Fitting a minibinder to a bacterial HD domain-containing protein

The surface our binder covered was a mostly helical patch on a bacterial HD domain-containing protein, where leucines, valines and methionines lay alongside several acidic side chains. The binder, 85 residues long, met it with its first and third helices. Every structure and effect here was predicted, and none came from measurement.

Target sequence: MVATRQSHQHDKAGDFFSRVESLDLSQEKISLLNKAQQLCQTCNNSERQNTAIEMVEILVELNLDADSLATAYLTPYYLNDLVSIDAVEEHLGNHVAVLLTGVSQMA

Starting binder: DRSKDDEKIFEKFRRLAFVIVILYLAIQFRQRRRKKKKKGEKEEEKKLEKELVKFLAKFLSEFSSLFDSSFMKELFKKLIKKLAQ

Predicted structure:
Amino acid sequence: MVATRQSHQHDKAGDFFSRVESLDLSQEKISLLNKAQQLCQTCNNSERQNTAIEMVEILVELNLDADSLATAYLTPYYLNDLVSIDAVEEHLGNHVAVLLTGVSQMA
Amino acid sequence: DRSKDDEKIFEKFRRLAFVIVILYLAIQFRQRRRKKKKKGEKEEEKKLEKELVKFLAKFLSEFSSLFDSSFMKELFKKLIKKLAQ
């Protein structure tokens, strides 16, 4: 039986910062995810942000790098035309922009 | 020589993009299943769940040679667990 304490915090907070903090990430990963969140923060859709955070939570368990985590967070926003690829490249770097473009082409 | 390096970089990005796309689609299937559950359409909810499990199994089989099999097993377990919620 797996402990459910994280699910209580997950359900109750819903907050990007508390959920990302609970993942015990490196500062590099936290810094890049914060930039991704800031790029999307004018979009107040809680379902979309929950999807973005859930993608990150799963990929953290697979030990993917910071660029992959940021790309996963941005995917629900980018595929709905809520963030431009130019803004992604400017604020998050070329590797995130290239990966996100690939995600878009496959979707 | 250069086409070889470009192909390796493209393949790396393609593999990561596939993982991200499949994860996104799995979460969207869960959202559709929740909507069917709210509307009382249990037959279609169960059909969507079966289709998603089959889709994920095919995805994991396709990627088993590109990633460590332990990695792919954990990915499958986590996706199924998330979708059951």
């Amino acid at each position: 039986m797996v402990a459910t304490r994280q699910s209580h915090q997950h359900d109750k907070a819903g907050d990007f910062f508390s959920r990302v903090e609970s993942l015990d990430l490196s500062q590099e990963k936290i810094s890049l995810l914060n930039k991704a969140q800031q790029l999307c923060q004018t979009c107040n859709n809680s379902e979309r942000q929950n999807t973005a955070i859930e993608m990150v939570e799963i990929l953290v368990e697979l030990n993917l790098d910071a660029d992959s985590l940021a790309t996963a967070y941005l995917t629900p926003y980018y595929l709905n035309d809520l963030v431009s690829i130019d803004a992604v490249e400017e604020h998050l770097g070329n590797h995130v922009a290239v990966l996100l473009t690939g995600v878009s082409q496959m979707a | 020589d250069r086409s070889k390096d470009d192909e390796k970089i493209f393949e790396k990005f393609r593999r990561l993009a596939f993982v991200i796309v499949i994860l996104y689609l799995a979460i969207q299937f869960r959202q559709r299943r929740r909507k069917k559950k709210k509307k009382g359409e249990k037959e279609e909810e169960k059909k969507l769940e079966k289709e998603l499990v089959k889709f994920l199994a095919k995805f994991l089989s396709e990627f088993s040679s590109l990633f460590d099999s332990s990695f792919m097993k954990e990915l499958f377990k986590k996706l199924i667990k998330k979708l059951a919620q």

All mutations were in the binder, and each round was compared with the reference, the best design up to then.

Round one put phenylalanine in place of Leu16 and asparagine in place of Ile27, first-helix residues that touched target Leu99 and Met55, respectively. According to the prediction, the binder became far worse at holding the target. No reliable complex emerged; crowding at 16 or polarity at 27 could have been responsible.

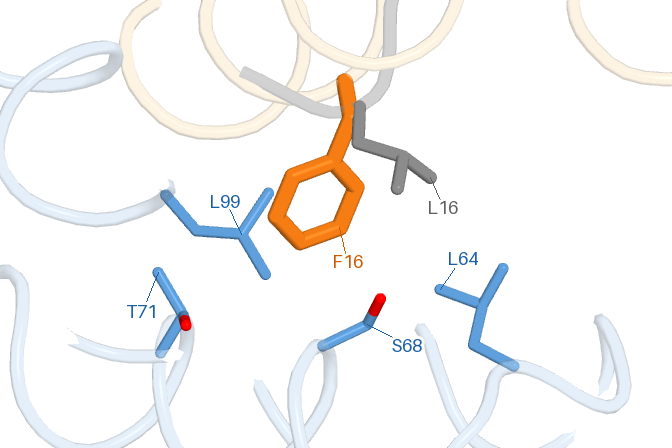
Phenylalanine in place of Leu16 near target Leu64 and Leu99, with the old side chain gray, the new one orange and target residues blue. The close-ups each come from a single predicted structure, whose polar contacts are dashed; the text counts only contacts that most of the models share.

Round two tried glutamine in place of Ala17, which faced target Gly102, Val103 and Met106, and arginine in place of Tyr24, which lay among target Thr51, Met55, Thr75, Pro76 and Leu79. Following these mutations, the target was expected to be bound far more weakly. The binder found no convincing position, plausibly because polar groups had entered largely greasy sites.

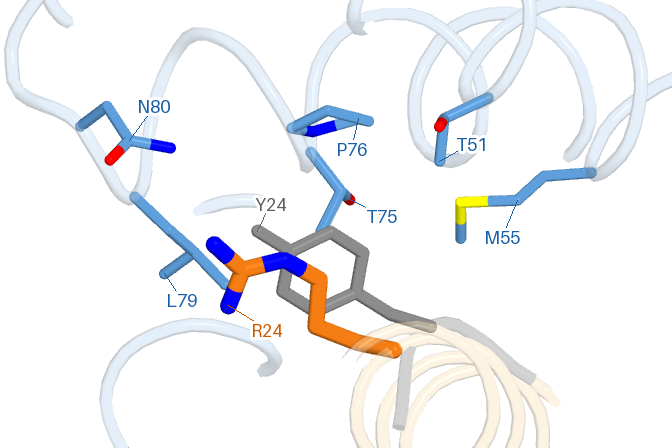
Arginine in place of Tyr24, with target Met55, Pro76 and Leu79.

Round three brought proline in place of Val21, a neighbor of target Val103, and isoleucine in place of Tyr24 in its pocket. The predicted effect on binding was very unfavorable. Docking became uncertain: proline disrupts helices, and isoleucine may have underfilled the pocket.

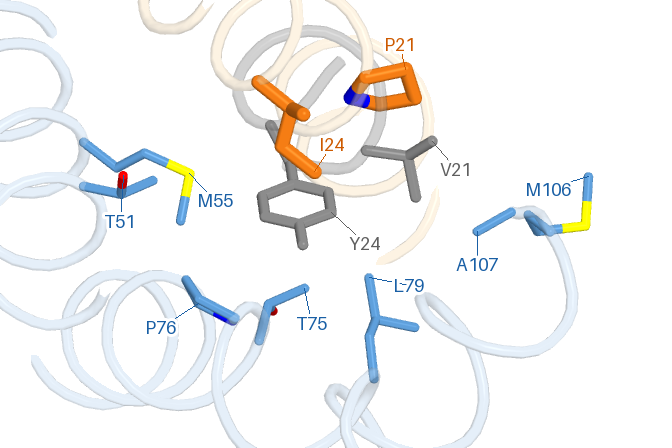
Isoleucine in place of Tyr24 and proline in place of Val21, with target Met55, Leu79 and Met106.

Round four placed tryptophan in that pocket instead of Tyr24, and arginine in place of third-helix Lys82, which touched target Ile58 and paired with Glu57. So, variant versus reference: the variant was predicted to bind tighter, and it became the reference. Trp24 kept the same neighbors, Arg82 added a salt bridge to target Glu61, and binder Lys12 gained one to target Asp65. The larger ring, the added bridges, or both may have helped.

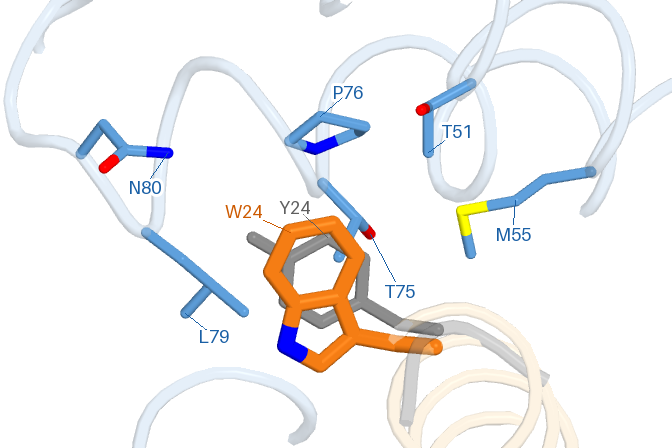
Tryptophan in place of Tyr24, with target Thr51, Met55 and Leu79.

Round five combined isoleucine in place of Phe13, which touched target His95 and Val98, tyrosine in place of Val21, beside target Val103, and lysine in place of the bridging Arg82. The prediction left the binder's hold about the same, and the reference stayed. Ile13 lost target His95, and the bridges from 12 and 82 disappeared, but Tyr21 reached target Met106 and Ala107, and binder Lys35 paired with target Glu47. Gains perhaps offset losses.

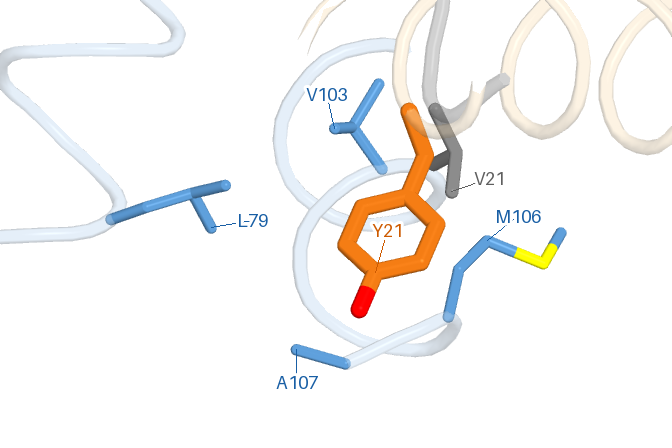
Tyrosine in place of Val21, with target Val103, Met106 and Ala107.

Round six used aspartate in place of Lys12, the partner of target Asp65, and histidine in place of Gln31, which hydrogen-bonded to target Thr51. Afterward, the target was predicted to be bound less well. His31 bonded to target Glu47 instead, while Asp12 made no lasting contact, possibly repelled by Asp65.

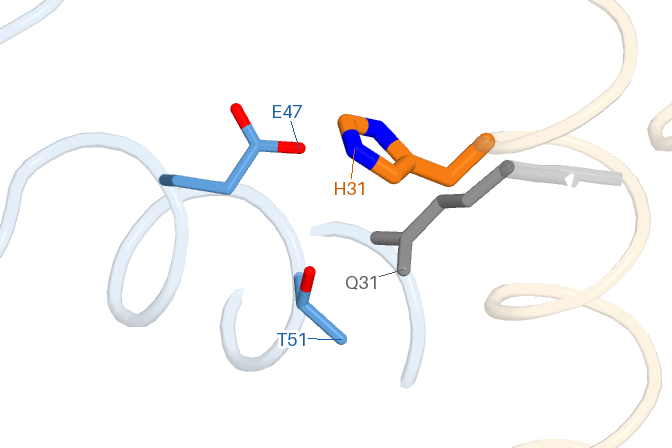
Histidine in place of Gln31, with target Glu47 and Thr51.

Round seven had glutamine in place of Lys12 and lysine in place of Arg82, both bridging residues, plus serine in place of second-helix Lys58, which had no steady partner. The computed effect on binding was unfavorable. The bridges to target Asp65, Glu57 and Glu61 vanished, perhaps without the compensation seen in round five.

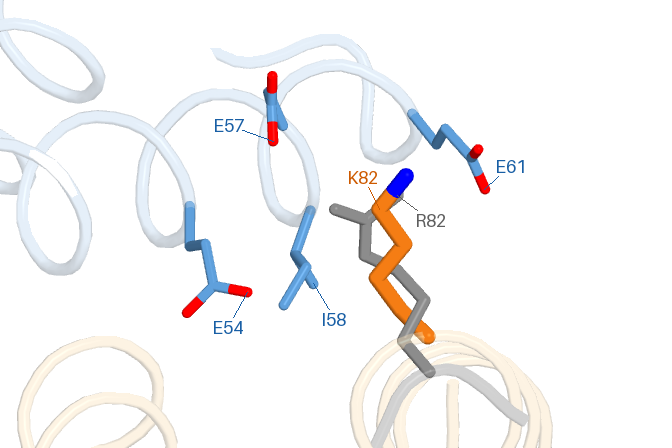
Lysine in place of Arg82, with target Glu57, Ile58 and Glu61.

Round eight introduced tyrosine in place of Leu16, against target Leu64 and Leu99; methionine in place of Val19, which grazed target Leu59; and tyrosine in place of Leu23, against target Met55, Ile58 and Leu59. Against the reference, this variant was predicted to bind far more weakly. It had no dependable binding arrangement, suggesting that the larger side chains together overfilled the interface.

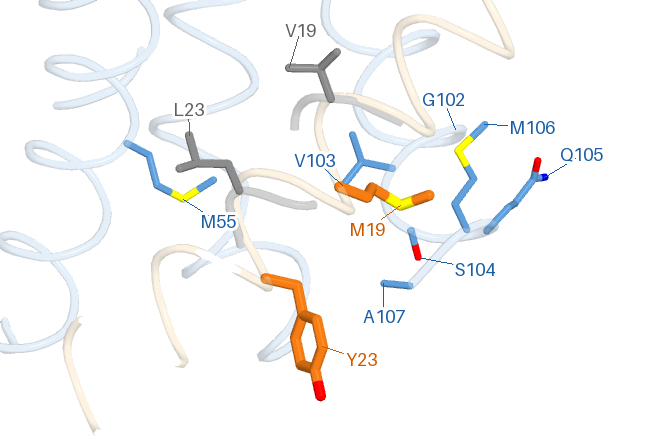
Tyrosine in place of Leu23 and methionine in place of Val19, laid onto the earlier design's pose, with target Met55 and Val103.

Round nine put tryptophan in place of Phe18, beside target Met106, and threonine in place of Ile20, which sat on target Thr71, Thr75, Leu99 and Val103. According to the prediction, the binder's grip became far worse. Trp18 kept its partner, but Thr20 retained only target Thr75 and Val103, pointing to lost hydrophobic packing.

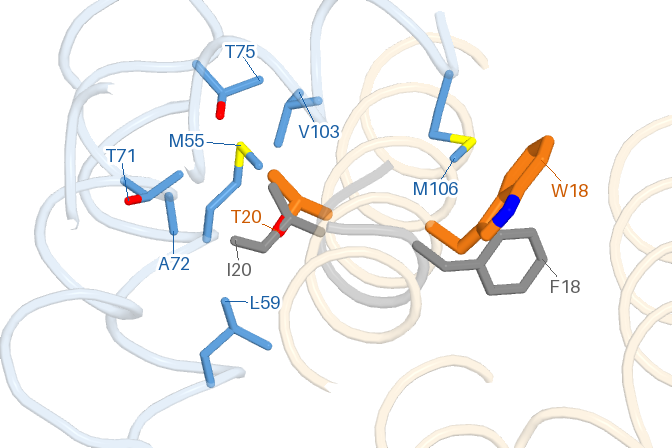
Threonine in place of Ile20 and tryptophan in place of Phe18, with target Thr71, Thr75 and Met106.

Round ten tried isoleucine in place of Ala17, facing target Gly102; histidine in place of Arg30, which paired with target Glu54; and asparagine in place of Glu74, which brushed target Leu62. With these mutations, weaker binding was expected. Ile17 kept its neighbors and Asn74 settled against Leu62, but the bridges from 30 and 12 were gone. Lost charge pairing or crowding at 17 could explain it.

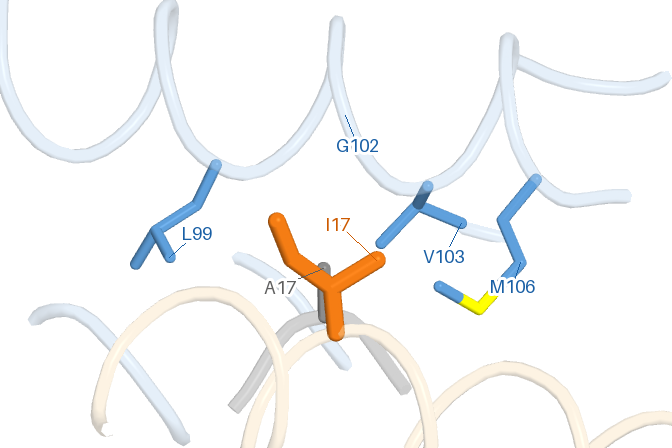
Isoleucine in place of Ala17, with target Gly102, Val103 and Met106.

Round eleven brought lysine in place of Gln31, bonded to target Thr51, and valine in place of Lys78, which touched target Leu62 and paired with Glu61. The predicted effect on binding was favorable, and both were carried forward. Lys31 kept the hydrogen bond and added a bridge to target Glu47, while Val78 simply rested on Glu61. One bridge had been traded for another, so the contacts left the gain unexplained.

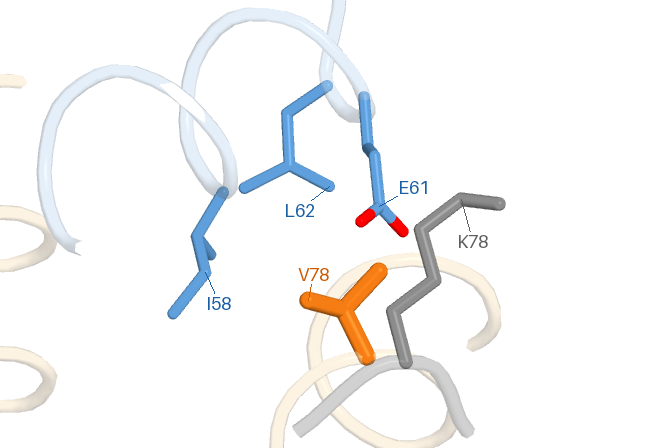
Valine in place of Lys78, with target Ile58, Glu61 and Leu62.

Round twelve placed glutamate instead of Val19, which skimmed target Leu59, Leu62 and Leu64, and aspartate instead of Ile20, on target Thr71, Thr75 and Val103. So how did variant and reference compare? The variant's predicted binding was far weaker. No credible complex formed, probably because burying charges against hydrophobic residues is costly.

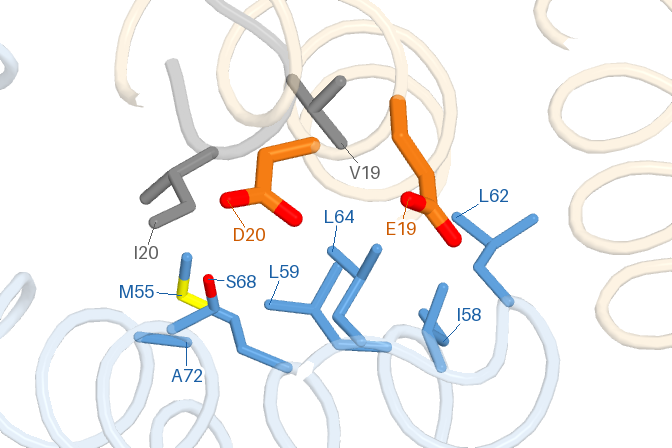
Aspartate in place of Ile20 and glutamate in place of Val19, laid onto the earlier design's pose, with target Leu59, Leu62 and Leu64.

Round thirteen paired tyrosine in place of Val21, now touching target Val103 and Met106, with alanine in place of Ile27, lightly touching target Thr51, Glu54 and Met55. The prediction made the binder far worse at holding on. Tyr21 traded target Val103 for Ala107, and Ala27 only grazed Thr51. Since Tyr21 had been tolerated in round five, the smaller residue at 27 was the likelier cause.

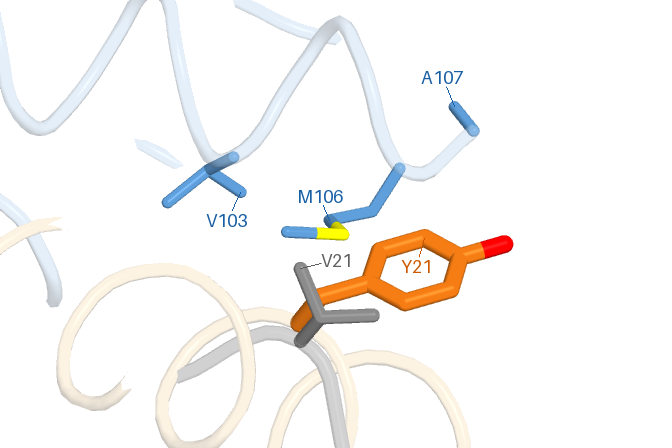
Tyrosine in place of Val21, with target Val103, Met106 and Ala107.

Round fourteen used tryptophan in place of Val19, at the edge of the target's leucines, and lysine in place of Val78, on target Glu61. Following this, the target was expected to be held far less well. Trp19 found no steady partner, and Lys78 hardly reached Glu61. Earlier references had carried Lys78, so suspicion fell on tryptophan's bulk, though the contacts revealed little.

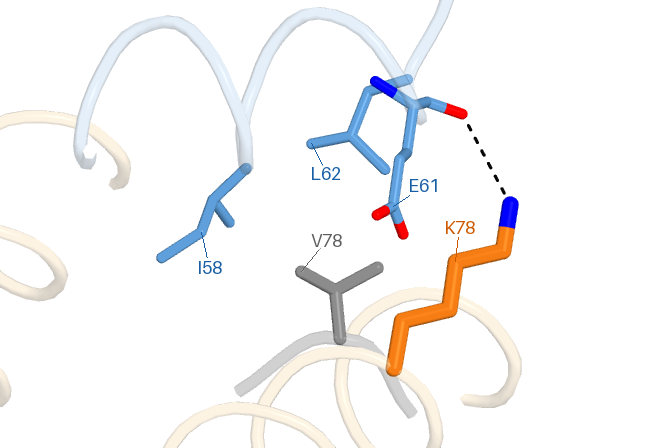
Lysine in place of Val78, with target Ile58, Glu61 and Leu62.

Round fifteen had aspartate in place of Lys31, linked to target Glu47 and Thr51, and phenylalanine in place of Leu75, which brushed target Leu62. The computed effect on binding was roughly neutral, leaving the reference unchanged. Asp31 lost both links, while Phe75 lay against Leu62. Either those links mattered little or the ring compensated.

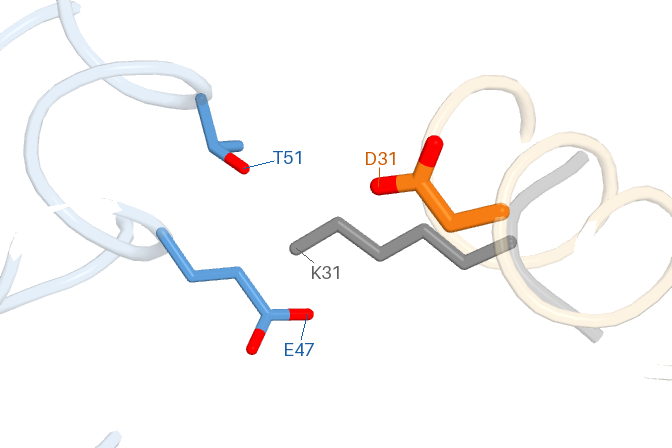
Aspartate in place of Lys31, with target Glu47 and Thr51.

Round sixteen combined phenylalanine in place of Leu23, on target Met55, Ile58 and Leu59; glutamate in place of Lys31, linked to target Glu47 and Thr51; and alanine in place of Val78, on target Glu61. Set beside the reference, the variant was predicted to bind tighter, and replaced it. Phe23 lay on target Ile58 and Leu62, and binder Ile27 and Arg82 both packed against target Glu54. Glu31 had no steady partner and Ala78 scarcely touched Glu61, so the ring was a plausible contributor, although untested alone.

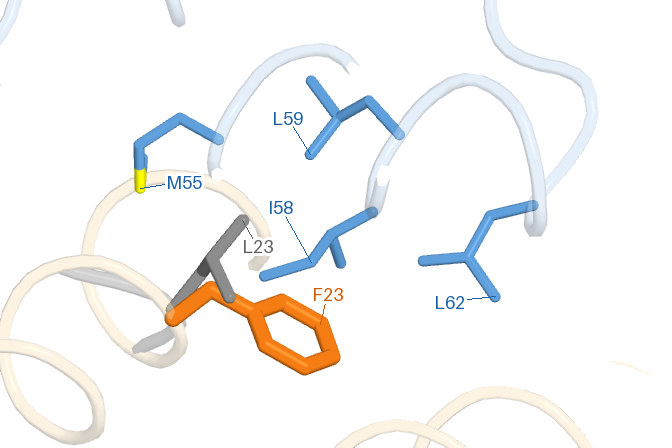
Phenylalanine in place of Leu23, with target Met55, Ile58, Leu59 and Leu62.

That design was the best overall, with a confidently modelled interface and predicted binding far better than at the start. It carried Phe23, Trp24, Glu31, Ala78 and Arg82.

Final binder: DRSKDDEKIFEKFRRLAFVIVIFWLAIQFRERRRKKKKKGEKEEEKKLEKELVKFLAKFLSEFSSLFDSSFMKELFKALIKRLAQ

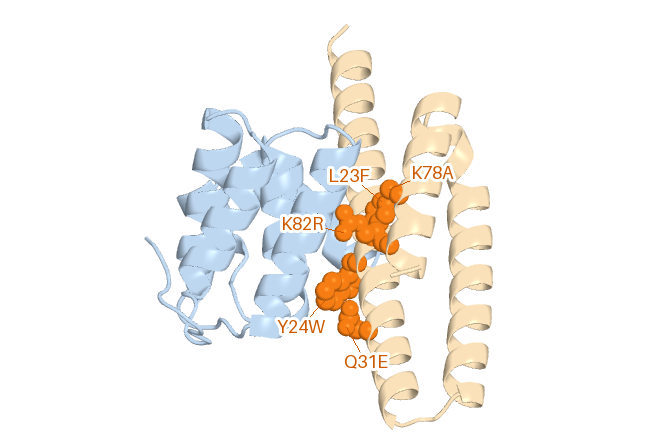
The final complex, with the target pale blue, the binder pale orange and side chains that differ from the start as orange spheres.

So what did this target want? Mutations always came in groups, so each lesson was an inference. The predictions favored a hydrophobic first-helix face: a large aromatic at 24, between target Met55 and Leu79; phenylalanine at 23, against target Ile58 and Leu62; aliphatic side chains at 16, 20 and 27; and small residues at 17 and 19. Binder Phe13, Val21 and Phe71 completed the packing. Around it, they favored positive charges, with binder Arg30, Lys81 and Arg82 meeting target Glu54 and Glu61, while 31 and 78 needed no salt bridge. They disfavored polar or charged residues within the hydrophobic face, proline in the helix, extra bulk at 16, 17 or 19, and shrinking 24 or 27.